Redesigning an antibody against a DUF3024 protein

The target was a DUF3024 domain-containing protein from Bacillales: MDPFTVRRLEKILDGYIEAKVPQGMRASIRLIYEWEGDVLTLCERRLSYPELGWSRADIVQFRLEAGGWCVYAKGEDGSFMPVSAIEPDPDFERQLEQVELDPEGLFWIS

The starting antibody Fv, with each chain numbered sequentially, was: VH: QITLKESGPTLVKPTQTLTLTCTFSGFSAWQVGTRDSWIRQPPGKALEWLALIFWSGPKANNPSLKSRLTVTKDTSKNQVVLTMTNMDPVDTATYYCARSAKISPIEYWGQGTLVTVSS VL: DIQMTQSPSSLSTSVGDRVTITCRASQGNPYGPAWYQQKPGKAPKLLIYEGSNLESGVASRFSGSGSGTDFTFTISSLQPEDVATYFCQQNYNSRFTFGQGTKLEIK

Nothing here was measured experimentally; the structures and binding effects are all computational predictions.

The first mutant changed light-chain tyrosine 92 to proline and asparagine 93 to glutamate. Tyr92 had hydrogen-bonded to the backbone of target Trp108 and rested against that residue and Ile109, which Asn93 also touched. Computed binding went down sharply, and the complex could not be modelled reliably. Proline cannot supply tyrosine's hydrogen bond, and glutamate brought negative charge toward an acidic surface, so either could have been responsible.

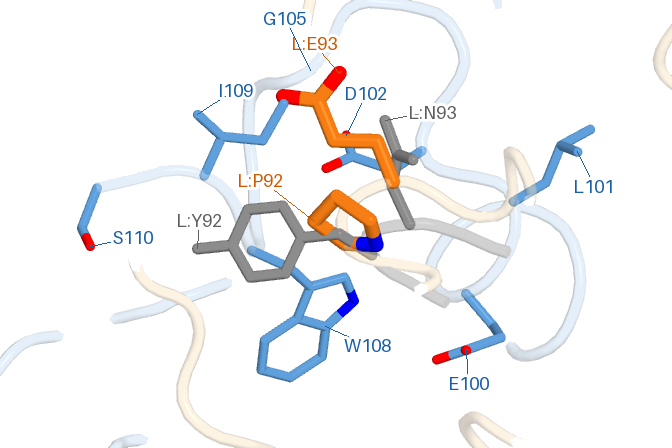
Light-chain tyrosine 92 to proline and asparagine 93 to glutamate, overlaid on the parent's pose near target Trp108 and Ile109, with old side chains gray, new ones orange and target residues blue. Only one of the repeated predictions is pictured each time, with dashes for its possible hydrogen bonds; the text counts only contacts that most of the models share.

Next came heavy-chain phenylalanine 54 to methionine with light-chain asparagine 93 to arginine. Phe54 had lain against target Glu97, Glu100 and Leu101, and Asn93 against Ile109. The pair was predicted to be very harmful, leaving no dependable binding pose. Flexible methionine may have been a poor substitute for a flat ring, though the two effects were not separated.

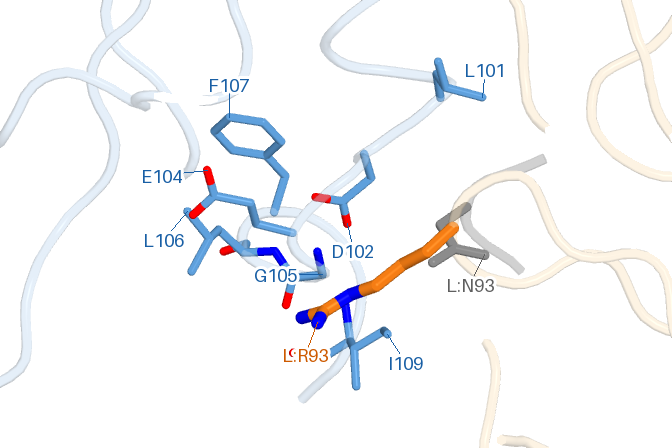
Light-chain asparagine 93 to arginine, overlaid on the parent's pose near target Gly105 and Ile109.

Heavy-chain phenylalanine 54 to arginine was then combined with serine 56 to valine in the same loop, CDR-H2. Alongside the ring's contacts, Ser56 had hydrogen-bonded to target Glu97 and, through its backbone, to Arg94. Computed binding fell steeply, and the antibody's placement became uncertain. Losing the ring, the serine hydroxyl or both plausibly outweighed any attraction between arginine and the target's glutamates.

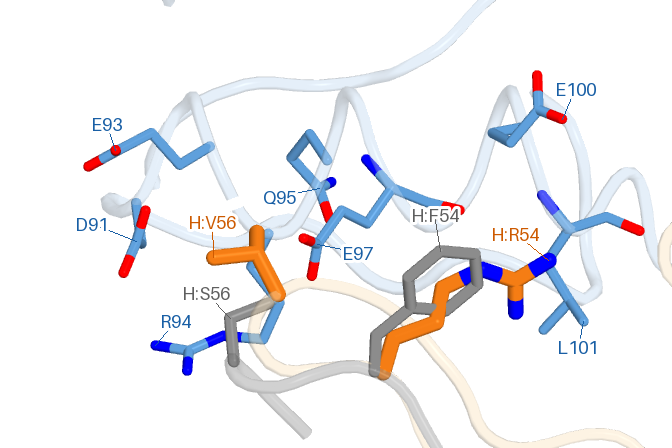
Heavy-chain phenylalanine 54 to arginine and serine 56 to valine, overlaid on the parent's pose near target Arg94, Glu97 and Leu101.

Light-chain arginine 95 to proline altered a CDR-L3 residue that had hydrogen-bonded to the backbone of target Pro103. This alone was predicted to be very harmful, and no convincing complex emerged. Proline removed a hydrogen-bond donor and a positive charge, and may also have distorted the loop.

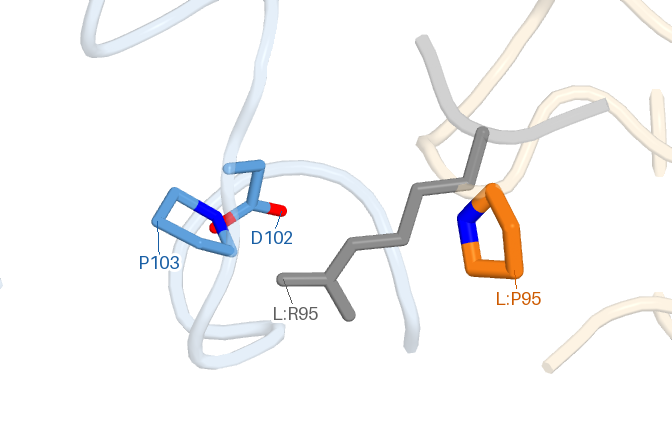
Light-chain arginine 95 to proline beside target Asp102 and Pro103.

Another mutant changed heavy-chain phenylalanine 54 to aspartate and isoleucine 103 to glutamine. Ile103, in CDR-H3, had nestled against target Tyr16, Ala19, Lys20 and Glu100, sharing the last with Phe54. Computed binding went far down, with no trustworthy pose to inspect. Both replacements made hydrophobic side chains polar, which probably cost packing, and aspartate may have been repelled by the nearby glutamates.

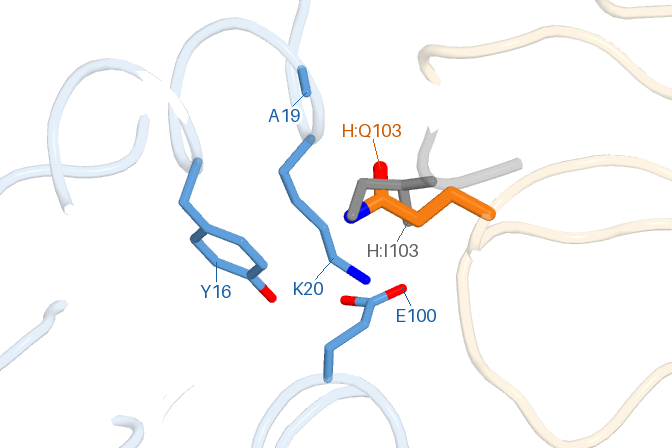
Heavy-chain isoleucine 103 to glutamine among target Tyr16, Ala19, Lys20 and Glu100.

Light-chain proline 30 to phenylalanine came with serine 94 to tyrosine in the same chain. Pro30 had only grazed target Met25 and Arg46, while Ser94 had hydrogen-bonded to Glu100. Computed binding went down, though less severely. Phe30 lay against target Val21, Pro22, Met25 and Ile29, and Tyr94 bonded to Glu100 while reaching Leu101. However, the antibody shifted, and heavy-chain Ile103 lost target Tyr16. The larger rings may have gained local contacts at the expense of the overall fit.

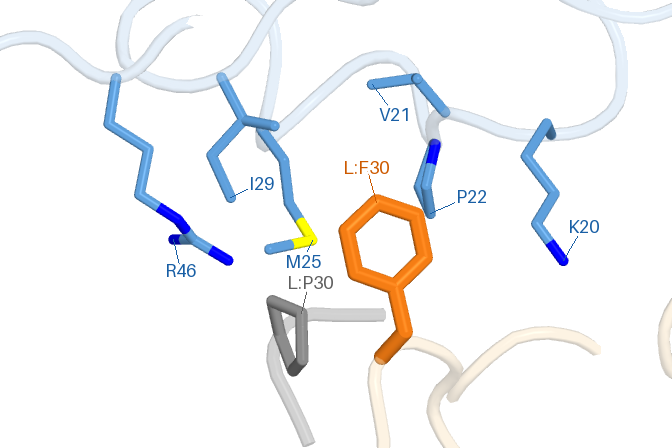
Light-chain proline 30 to phenylalanine near target Val21, Pro22, Met25 and Ile29.

The next pair, both in the light chain, was proline 30 to glycine and arginine 95 to tyrosine. This involved the same glancing proline and the arginine bonded to target Pro103. The prediction was a large loss of binding, without a well-defined complex. Removing Arg95 was a plausible cause, given the earlier proline replacement there, although glycine could also have loosened CDR-L1.

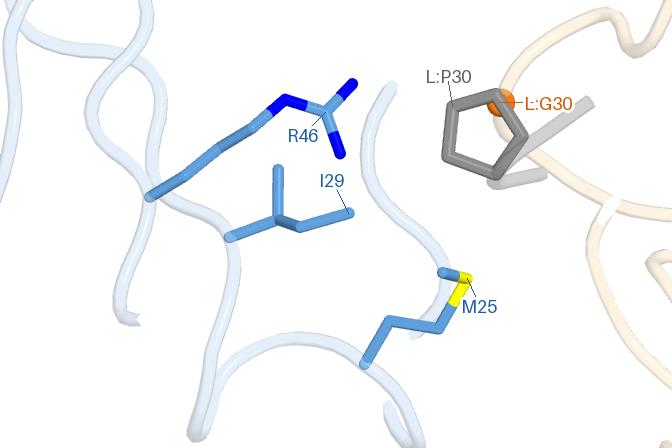
Light-chain proline 30 to glycine, overlaid on the parent's pose near target Met25, Ile29 and Arg46.

Heavy-chain serine 56 to asparagine was tried with light-chain tyrosine 31 to leucine. Ser56 had bonded to target Arg94 and Glu97, while Tyr31 had touched Val21 and Pro22 and hydrogen-bonded to Glu44. Together the replacements were predicted to be very harmful, and the new contacts could not be established. Leucine lacks the hydroxyl for that Glu44 bond, and asparagine may have crowded a site suited to serine.

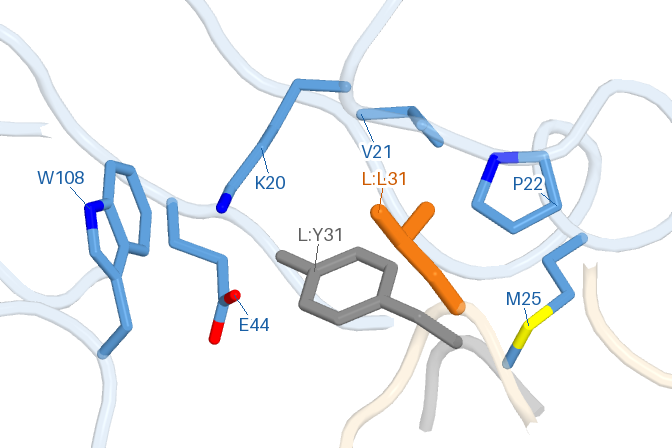
Light-chain tyrosine 31 to leucine, overlaid on the parent's pose near target Val21, Pro22 and Glu44.

Heavy-chain isoleucine 103 to aspartate changed only the residue lying between target Tyr16, Ala19, Lys20 and Glu100. Computed binding dropped heavily, and no reliable pose was found. Burying a carboxylate is costly, and was probably more so next to Glu100.

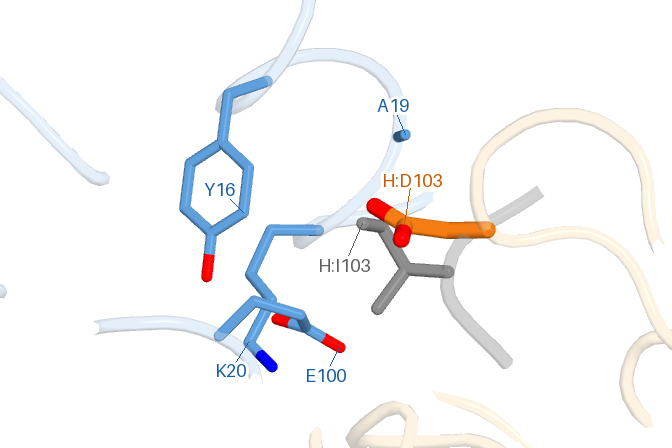
Heavy-chain isoleucine 103 to aspartate among target Tyr16, Ala19, Lys20 and Glu100.

Heavy-chain phenylalanine 54 to isoleucine exchanged the ring against target Glu97, Glu100 and Leu101 for another hydrophobic group. It was predicted to be very harmful, leaving the binding geometry unresolved. Hydrophobicity alone was apparently insufficient. Every mutant lacking Phe54 had fared badly, suggesting that its broad, flat shape mattered.

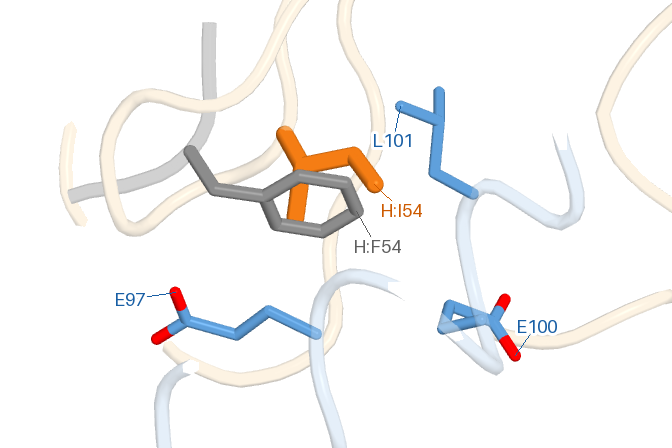
Heavy-chain phenylalanine 54 to isoleucine beside target Glu97, Glu100 and Leu101.

With the starting design still the parent, heavy-chain glycine 57 to aspartate changed a CDR-H2 position that had no consistent target contact. Computed binding went up, and this mutant became the parent. Asp57 only brushed target Glu97, so the contacts did not explain the gain. Replacing flexible glycine may have steadied the loop.

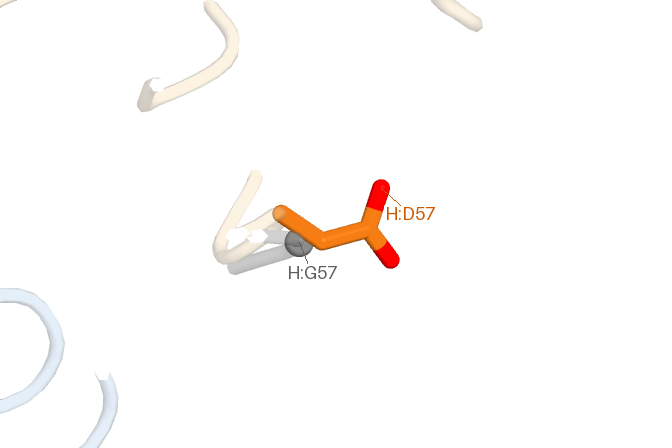
Heavy-chain glycine 57 to aspartate, with no target residue close enough to show.

Light-chain serine 94 to aspartate followed. In this parent, Ser94 made only faint contact with target Glu100 and Leu101. The replacement was predicted to be very harmful and was dropped. The antibody adopted a different pose, in which Asp94 just reached target Pro22. Repulsion from Glu100 may have disfavored the earlier arrangement.

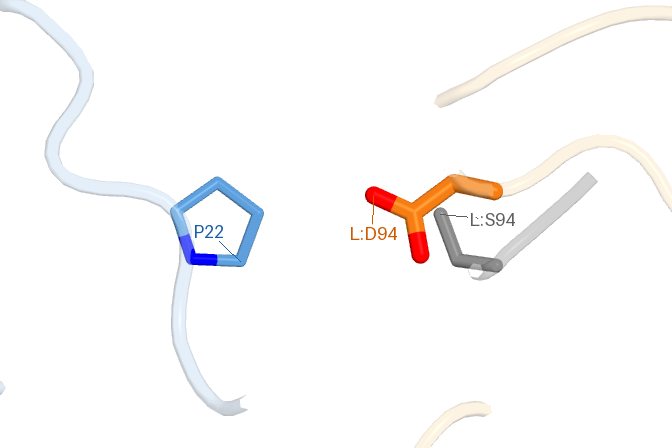
Light-chain serine 94 to aspartate near target Pro22, with the parent overlaid on the new pose.

Heavy-chain proline 58 to threonine was paired with light-chain asparagine 93 to arginine. Pro58 had rested on target Arg94, Glu97 and Gln98, while Asn93 now only skimmed Glu100 and Ile109. Computed binding went up greatly, and both replacements joined Asp57 in the parent. Thr58 hydrogen-bonded to target Glu97, and Arg93 lay against Gly105. As the pose shifted, heavy-chain Val32 traded target Glu93 for Ile12, Ser56 met Glu93, and Ala60 met Leu101. Heavy-chain Gly33 and the Ser56 side chain lost their bonds to Glu97.

Threonine's hydroxyl and arginine's charge both plausibly suited this acidic surface, but neither could be credited alone. Arg93 had also appeared in the unfavorable mutant with heavy-chain Met54, so it did not guarantee a gain.

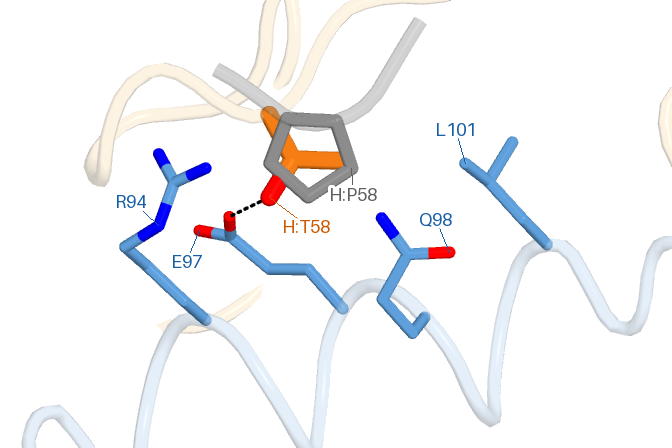
Heavy-chain proline 58 to threonine near target Arg94, Glu97, Gln98 and Leu101.

Heavy-chain lysine 102 to alanine shortened a CDR-H3 residue that had scarcely contacted target Ala19. Computed binding went down markedly, so the parent stayed. Ala102 kept that faint contact. Elsewhere, heavy-chain Arg35 gained a salt bridge to target Glu100, and Val32 exchanged Tyr16 for Glu93 and Leu96. Heavy-chain Ser56 lost target Glu93 and its backbone bond to Glu97. The local contacts did not account for the loss, but lysine's charge may have attracted the acidic target from a distance.

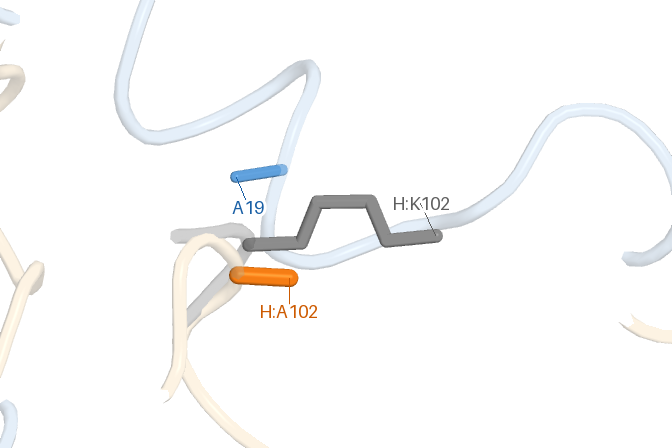
Heavy-chain lysine 102 to alanine beside target Ala19.

Heavy-chain isoleucine 103 to alanine was combined with a reversion, light-chain arginine 93 to asparagine. Ile103 had touched target Tyr16, Ala19 and Glu100, and Arg93 had touched Gly105. The combination was predicted to be very harmful and was not kept. Ala103 retained only target Ala19, while Asn93 bonded to the Leu101 backbone and met Trp108 and Ile109. The shifted pose added contacts elsewhere, but heavy-chain Val32 lost target Ile12 and Tyr16, and Phe54 lost Glu100. Reduced packing at position 103 would fit the earlier results there, though losing arginine may have contributed.

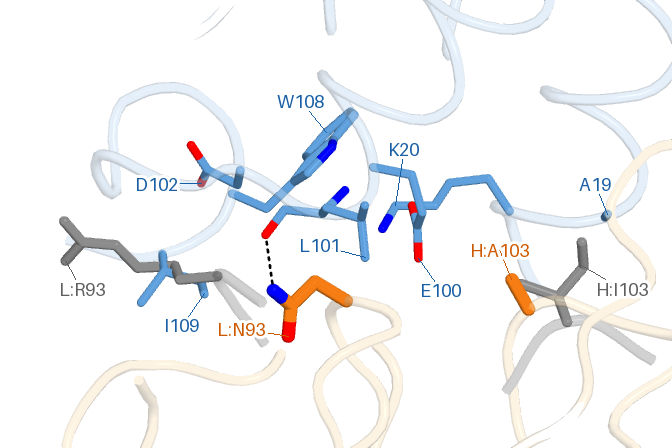
Heavy-chain isoleucine 103 to alanine and light-chain arginine 93 to asparagine near target Ala19, Leu101 and Trp108, with the parent overlaid on the new pose.

The best design carried heavy-chain Asp57 and Thr58 and light-chain Arg93. Its computed binding was far above that of the start, and its interface was modelled with confidence.

Its sequence was: VH: QITLKESGPTLVKPTQTLTLTCTFSGFSAWQVGTRDSWIRQPPGKALEWLALIFWSDTKANNPSLKSRLTVTKDTSKNQVVLTMTNMDPVDTATYYCARSAKISPIEYWGQGTLVTVSS VL: DIQMTQSPSSLSTSVGDRVTITCRASQGNPYGPAWYQQKPGKAPKLLIYEGSNLESGVASRFSGSGSGTDFTFTISSLQPEDVATYFCQQNYRSRFTFGQGTKLEIK

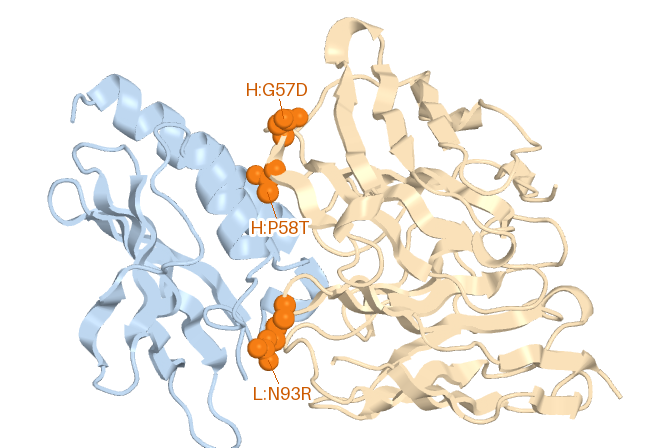
The final complex, with the target pale blue, the antibody pale orange and the side chains that differ from the start as orange spheres.

For this target, the predictions favored hydrophobic packing supported by hydrogen-bond donors and positive charge. In the heavy chain, that meant an aromatic ring at 54 against target Glu97, Glu100 and Leu101, and a bulky nonpolar residue at 103 against Tyr16 and Ala19. Small polar residues at heavy-chain 56 and 58 bonded to target Glu97, and aspartate was preferred to glycine at the peripheral position 57. In the light chain, the favored design kept Tyr31 bonded to target Glu44, Tyr92 to the Trp108 backbone and a small Ser94 to the Leu101 backbone.

The predictions also favored keeping heavy-chain Lys102 and light-chain Arg95, with light-chain Arg93 supported only alongside heavy-chain Thr58. They argued against acidic side chains near target Glu100, prolines at the tested CDR-L3 positions, and extra bulk that moved the antibody off its existing contacts.